# Interface edits in a minibinder against phosphohistidine phosphatase SixA

The target is phosphohistidine phosphatase SixA from Gammaproteobacteria.

Target sequence: MLIYLLRHGDAPYSGMVGERSLSAEGKNDLESVLSQHRTELSGLALVLCSPVLRARQTMTVLAETLNYQGPLLFDDALRPESSVAAVESRVGSMTEETVLLLSHQPLIGKILEYLTDRTGLGWSMTTSSLACLDVTVFSRGCAELKWLTTPEPG

Starting binder sequence: SLSEEEKRYLEIAEYLARLVKKGMSFSEALSYASEYGYPDAEEVFKKNGGLEEAKKLVEEWAKQI

Here is the predicted structure of the unmutated complex.
């Protein structure tokens, strides 16, 4: 099973409280990172997306960039305050060959570190970063990191 | 524009706000975040106006999300 981990794009703080929206830079970085893997991502069987605004906006950029018309589900398991256990319960028995998880720090980094058993690797997931994991089973250390693409510094 | 320390402060505060929204107290959220992803949380708050100011912000933020 291939699992793709996508962290939402740059969403700067404007005002001290409330929901944040993607910046123009965040949208451009997402387009660049997704375009680098367009051929591989054309085979996506499912997208699971956090319902948080900046993740939903990232999904819109993904759908436009890849012309994605496949299944899309919003799931609370991918919220930033969720747990690896909640993600395992959601995806651990899935039979899809490829799934993209659209999420946030710290959760997305916890998922990456858990599946690879590589402490500290999760902090490599900056905004607009995309990782590809070859997952044998959704368990500690049971995945290989195939690649991790981050946006280029501007 | 915000400094890197200001961005870190707000990142931690938002995460705590989401934990508080789920039903944790501020103290519980701070402890939980310090164990998983944000070991610097208490230090960042103390350096930037203290825990009581951070609590006020976090609780206000939780009402908006």
């Amino acid at each position: 099973m291939l699992i793709y981990l996508l962290r939402h794009g740059d969403a700067p703080y404007s005002g001290m409280v409330g929901e944040r929206s993607l910046s123009a830079e965040g949208k451009n970085d997402l387009e660049s990172v997704l375009s680098q893997h367009r051929t591989e991502l054309s085979g996506l069987a499912l997208v699971l997306c956090s319902p948080v605004l900046r993740a939903r906006q990232t999904m819109t950029v993904l759908a436009e960039t890849l012309n994605y018309q496949g299944p899309l589900l919003f799931d609370d398991a991918l919220r930033p305050e969720s747990s690896v256990a909640a993600v395992e319960s959601r995806v651990g028995s899935m039979t899809e060959e490829t799934v993209l998880l659209l999420s946030h720090q710290p959760l997305i980094g916890k998922i990456l570190e858990y599946l690879t058993d590589r402490t500290g690797l999760g902090w490599s997931m900056t905004t607009s970063s995309l990782a590809c994991l070859d997952v044998t089973v959704f368990s500690r250390g049971c995945a290989e990191l195939k690649w991790l693409t981050t946006p280029e510094p501007g | 524009s915000l400094s890197e320390e200001e961005k870190r402060y707000l990142e931690i505060a938002e995460y705590l706000a989401r934990l508080v929204k789920k039903g944790m107290s501020f103290s519980e959220a701070l402890s939980y975040a310090s164990e998983y992803g944000y070991p610097d949380a208490e230090e960042v708050f103390k350096k930037n106006g203290g825990l009581e100011e951070a609590k006020k912000l976090v609780e206000e933020w939780a009402k908006q999300i």

All structures described here, and all effects on binding, are computational estimates rather than measurements.

## Tyr15Phe + Trp61Val + Gln64Met

If Tyr15Phe + Trp61Val + Gln64Met is made, binding is likely to be far poorer than for the starting design, which serves as the reference. In that design, binder Tyr15 rests against target Pro80, Glu81 and Pro106. Binder Trp61 covers target Tyr13 and Val17 and hydrogen-bonds to the Gly18 backbone, while binder Gln64 also meets Val17.

The mutant has no reliably modelled placement. Valine lacks both the broad ring and the hydrogen-bond donor of tryptophan, a plausible cost, but one that cannot be separated from the other edits.

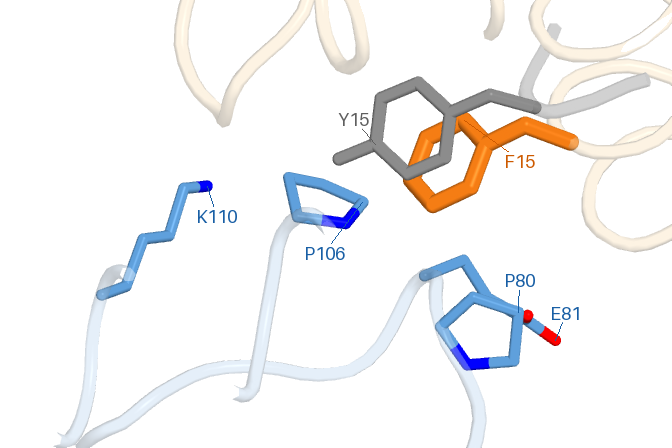
Tyr15Phe is shown with the old side chain in gray, the new one in orange and target Pro80, Glu81, Pro106 and Lys110 in blue. Each close-up shows one of several predicted models, with close polar atoms joined by dashes; some don't hold up in repeat predictions, and the text doesn't count them.

## Tyr36Asp + Tyr38His

Against the target, the Tyr36Asp + Tyr38His mutant is predicted to perform far worse than the reference. Tyr36, in binder helix 2, only grazes target Pro106 and Lys110, whereas Tyr38 in the following loop lies against Pro106. No dependable pose emerges after the edits. Aromatic faces suit proline rings, so smaller, more polar residues may cover this patch poorly.

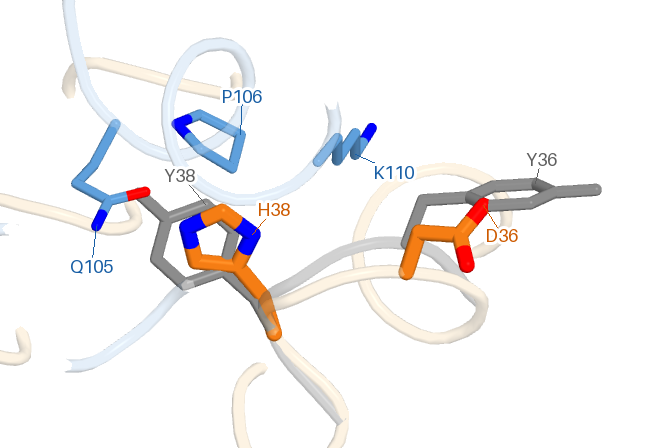
Tyr36Asp + Tyr38His is overlaid on the reference pose beside target Gln105, Pro106 and Lys110.

## Leu10Phe + Glu14Ile + Gln64Phe

The Leu10Phe + Glu14Ile + Gln64Phe change is expected to hurt binding severely. In the reference, binder Leu10 contacts target Tyr13, and binder Glu14 forms salt bridges with target Arg20 and Arg54. The mutant's position is uncertain, but isoleucine cannot pair with these arginines. The added rings at binder positions 10 and 64 may also contribute.

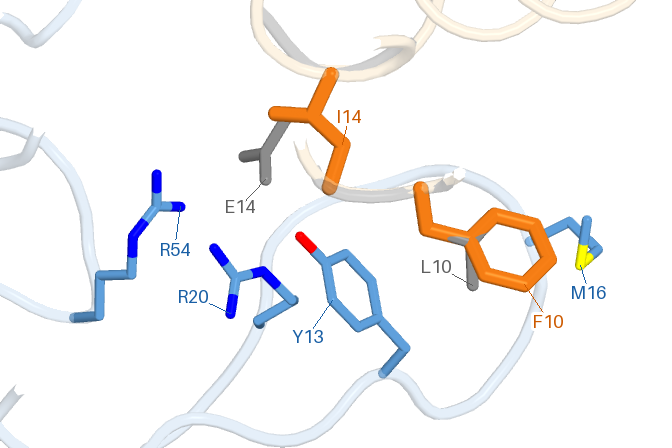
Leu10Phe + Glu14Ile is superimposed on the reference pose with target Tyr13, Met16, Arg20 and Arg54.

## Arg18Lys + Glu60Val

According to the prediction, Arg18Lys + Glu60Val makes the binder much worse at holding the target. Arg18, in binder helix 1, forms a salt bridge with target Glu19 and lies along Val52, Pro80 and Glu81. Glu60, in binder helix 4, just brushes target Val17.

The mutant cannot be placed with confidence. Lysine keeps the charge but lacks arginine's reach and flat guanidinium group, so charge alone may be insufficient, although Glu60Val could share the blame.

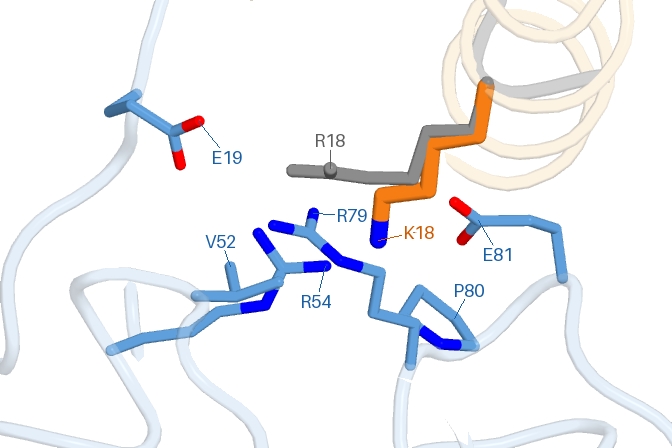
Arg18Lys is laid onto the reference pose among target Glu19, Val52, Pro80 and Glu81.

## Glu11Asp + Arg18Glu + Leu19Phe

With Glu11Asp + Arg18Glu + Leu19Phe, binding is likely to be far poorer. All of these positions lie in binder helix 1, where Glu11 makes a backbone hydrogen bond with target Tyr13 and Leu19 touches target Glu81. The model finds no convincing arrangement for the mutant. Glutamate at binder position 18 might suit nearby target Arg54 and Arg79, but it would also face Glu19 and Glu81, probably replacing a salt bridge with repulsion.

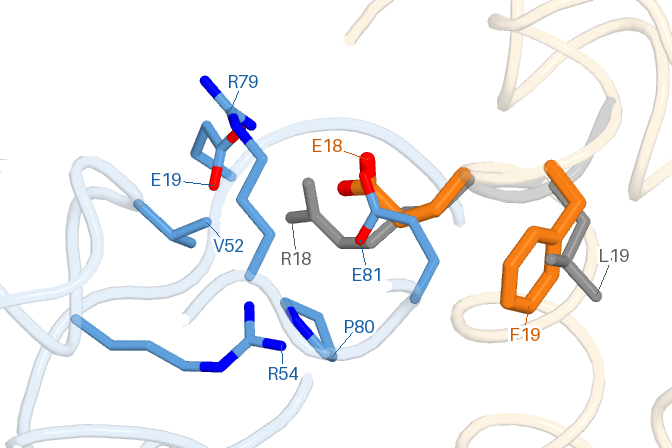
Arg18Glu + Leu19Phe is overlaid on the reference pose near target Glu19, Arg54, Arg79 and Glu81.

## Glu60Ile + Gln64Ile

The Glu60Ile + Gln64Ile mutant is computed to perform far worse than the reference. Both original residues sit in binder helix 4 by target Val17, with Gln64 making the fuller contact. Isoleucine would seem a natural partner for valine, yet the mutant has no trustworthy pose. The contacts do not explain this result.

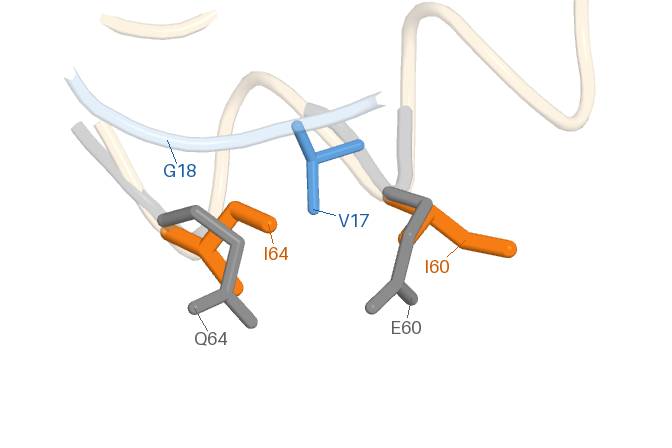
Glu60Ile + Gln64Ile is set on the reference pose beside target Val17 and Gly18.

## Leu10Met + Arg18Lys

The Leu10Met + Arg18Lys change greatly hurts predicted binding. It puts a more flexible side chain where binder Leu10 meets target Tyr13, and again shortens the residue that pairs with target Glu19. The new contacts are unresolved. A repeated loss with lysine at binder position 18 casts suspicion on that edit without isolating it.

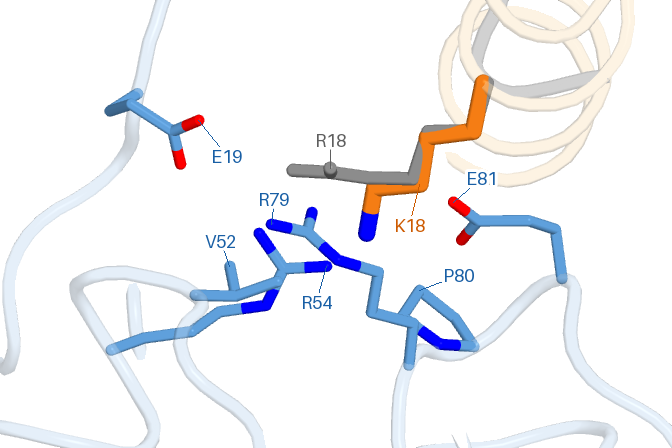
Arg18Lys is superimposed on the reference pose with target Glu19, Val52, Pro80 and Glu81.

## Gly37Leu + Trp61Met

In the prediction, Gly37Leu + Trp61Met leaves the binder much less able to hold the target. Gly37, in binder helix 2, skims target Pro106 and Trp123 in the reference, while the mutant has no clear docking position. Leucine may crowd that site, and methionine cannot reproduce the ring packing of binder Trp61 or donate its hydrogen bond to target Gly18. Either could account for the loss.

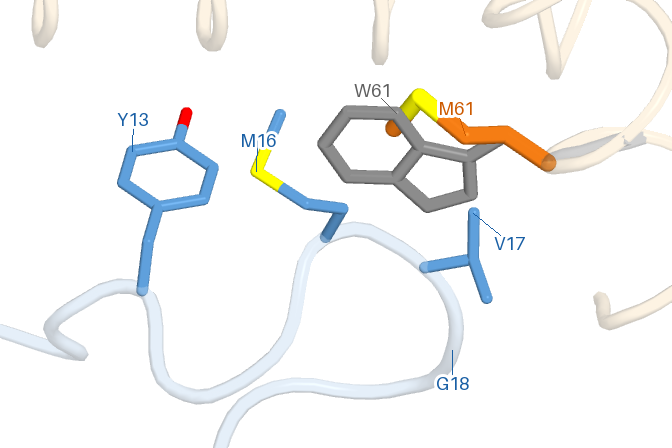
Trp61Met is laid onto the reference pose by target Tyr13, Met16, Val17 and Gly18.

## Arg18Glu + Tyr38Asn

If Arg18Glu + Tyr38Asn is introduced, binding is expected to be far weaker. The edits reverse the charge that pairs with target Glu19 and remove the ring that covers target Pro106. No reliable complex results, perhaps because separate parts of the interface are disturbed together.

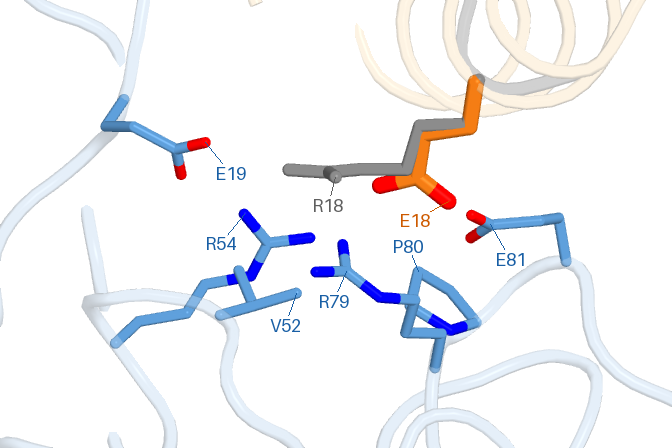
Arg18Glu is overlaid on the reference pose among target Glu19, Arg54, Arg79 and Glu81.

## Leu2Phe + Arg18Glu + Leu57Arg

Against the target, Leu2Phe + Arg18Glu + Leu57Arg is predicted to fall far below the reference. Binder Leu2 and Leu57 make only marginal contact with target Tyr13 and Val17, respectively. The mutant's placement is unsettled, but charge reversal at the far more engaged binder Arg18 is the likeliest cause.

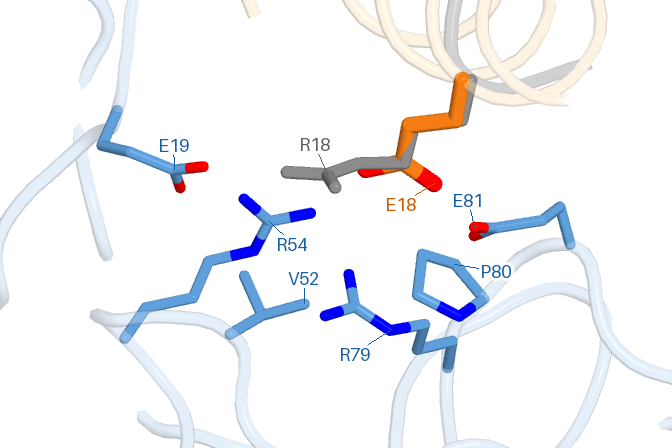
Arg18Glu is set on the reference pose near target Glu19, Val52, Pro80 and Glu81.

## Leu10Ile + Gln64Arg

The Leu10Ile + Gln64Arg change is predicted to help binding, and both edits are carried forward in a new reference. Binder Ile10 keeps the contact with target Tyr13 and also reaches Arg20, while binder Arg64 still lies against target Val17.

Elsewhere, binder Glu11 gains a salt bridge with target Arg7, and binder Trp61 adds packing against target Gly18 and Arg20, although binder Leu19 eases away from target Glu81. The differently branched isoleucine may let the binder settle more closely, but neither edit can be credited alone.

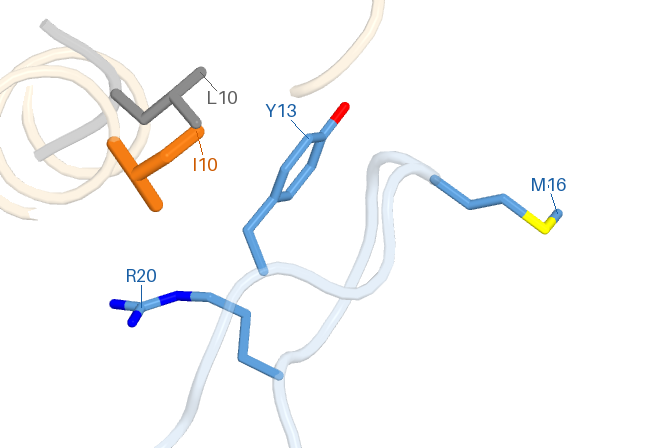
Leu10Ile is shown with target Tyr13, Met16 and Arg20.

## Leu19Glu + Gly37Tyr + Ile65Ser

According to the prediction, Leu19Glu + Gly37Tyr + Ile65Ser holds the target far less well than the new reference. Before the edits, binder Leu19 lightly touches target Glu81, binder Gly37 grazes target Pro106, Lys110 and Trp123, and binder Ile65 rests on target Gly18. The mutant lacks a credible pose. Repulsion from Glu81, crowding by the tyrosine and lost packing on Gly18 are all possible causes.

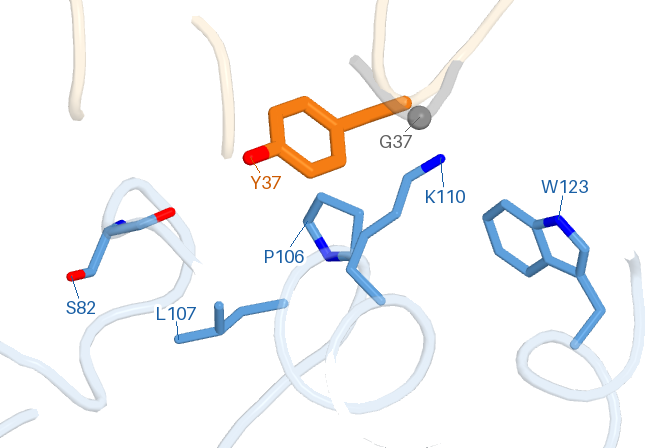
Gly37Tyr is superimposed on the reference pose with target Ser82, Pro106, Leu107, Lys110 and Trp123.

## Arg8Asn + Tyr36Phe + Gly37Ser

If Arg8Asn + Tyr36Phe + Gly37Ser is made, binding is expected to be better, and this mutant becomes the reference. Previously glancing contacts from binder helix 2 become definite: Phe36 makes a backbone hydrogen bond with target Lys110, and binder Ser37 sits against target Pro106 while also hydrogen-bonding to Lys110. Serine appears small enough to fit while offering a polar group, though its effect is not isolated.

Binder Asn8 has no persistent contact, whereas Arg8 brushes target Trp123. Target Glu81 regains its packing with binder Leu19 and acquires a salt bridge with binder Lys22.

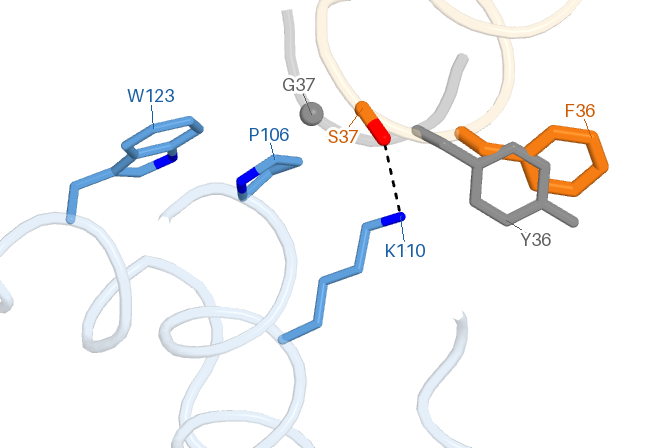
Tyr36Phe + Gly37Ser is shown beside target Pro106, Lys110 and Trp123.

## Leu2Val + Glu11Tyr + Ile65Asn

The Leu2Val + Glu11Tyr + Ile65Asn mutant is modelled as performing far worse than the updated reference. There, binder Glu11 forms salt bridges with target Arg7 and Arg20, which neutral tyrosine cannot replace. Asparagine also makes binder position 65, next to target Gly18, polar, while binder Leu2 has little contact to lose. With no secure pose for the mutant, the missing charge is a plausible but unproven explanation.

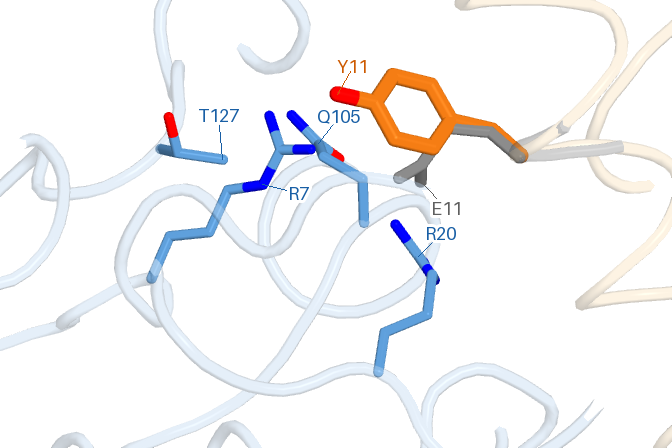
Glu11Tyr is overlaid on the reference pose near target Arg7, Arg20, Gln105 and Thr127.

## Arg18Tyr + Glu28Lys

The Arg18Tyr + Glu28Lys change sharply hurts computed binding. Binder Tyr18 preserves the packing against target Val52, Pro80 and Glu81 but loses the salt bridge to Glu19. Binder position 28 has no lasting target contact before or after.

The loss occurs even though binder position 18 no longer brings a positive charge near target Arg54 and Arg79, and binder Glu14 is no longer close to the like-charged target Glu19. This suggests that packing cannot replace the salt bridge, although an indirect effect of Glu28Lys remains possible.

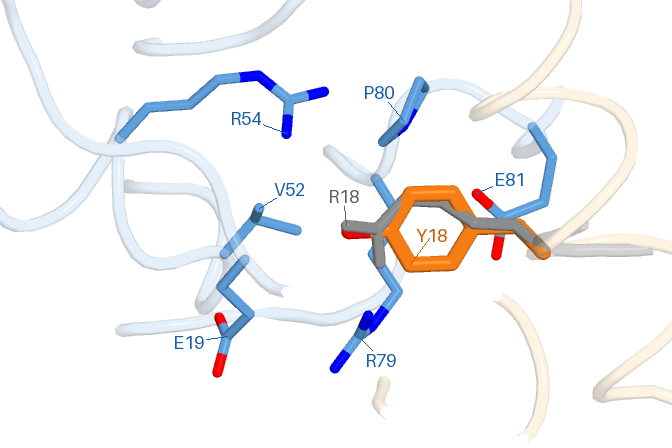
Arg18Tyr is shown among target Glu19, Val52, Arg54, Arg79, Pro80 and Glu81.

## Tyr9Phe + Trp61Phe

The prediction is that Tyr9Phe + Trp61Phe makes the binder much worse at holding the target. Binder Tyr9 makes no consistent contact, whereas binder Trp61 spans target Tyr13, Val17 and Gly18. The mutant cannot be reliably positioned. Phenylalanine is smaller than tryptophan and cannot donate its hydrogen bond to the Gly18 backbone, so an aromatic ring alone is probably insufficient, unless Tyr9Phe acts indirectly.

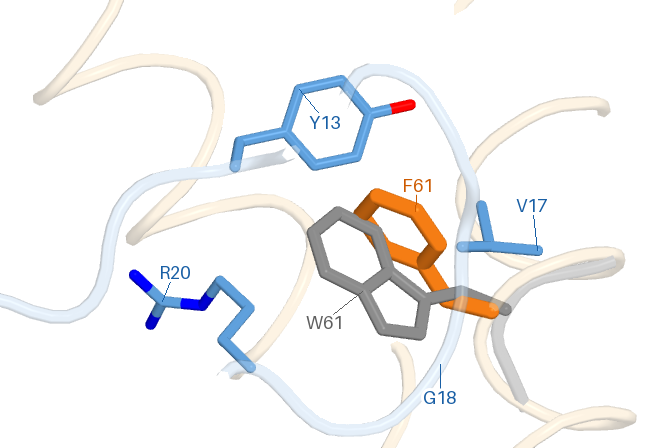
Trp61Phe is laid onto the reference pose with target Tyr13, Val17, Gly18 and Arg20.

## The resulting design and the preferences of SixA

The best design overall carries Arg8Asn + Leu10Ile + Tyr36Phe + Gly37Ser + Gln64Arg. It is predicted to bind far better than the starting design, and its interface is modelled with confidence.

Final binder sequence: SLSEEEKNYIEIAEYLARLVKKGMSFSEALSYASEFSYPDAEEVFKKNGGLEEAKKLVEEWAKRI

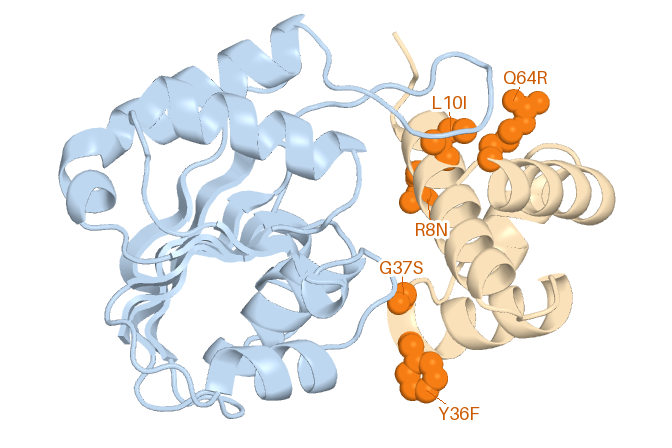
The whole final complex is shown with the target in pale blue, the binder in pale orange and the side chains that differ from the start as orange spheres.

Every mutant combines edits, so preferences at single positions are inferences. In binder helix 1, the predictions favor matched charges: Glu11 and Glu14 for target Arg7, Arg20 and Arg54, binder Arg18 for target Glu19, and binder Lys22 for target Glu81. Packing comes from binder Ile10 against target Tyr13, and from binder Tyr15 and Leu19 against the target loop bearing Pro80 and Glu81.

Near target Pro106 and Lys110, they favor a small hydrogen-bonding residue, serine, at binder position 37, flanked by aromatic Phe36 and Tyr38. At target Val17 and Gly18, they favor binder Trp61, with its large ring and hydrogen-bond donor, supported by binder Arg64 and Ile65.

The changes to avoid in the binder, all seen in mutants with large predicted losses, are replacing Arg18 or Trp61 even with similar residues, removing the charge at position 11 or 14, adding bulk at 37, placing smaller polar residues at 38 or 65, and making 64 hydrophobic.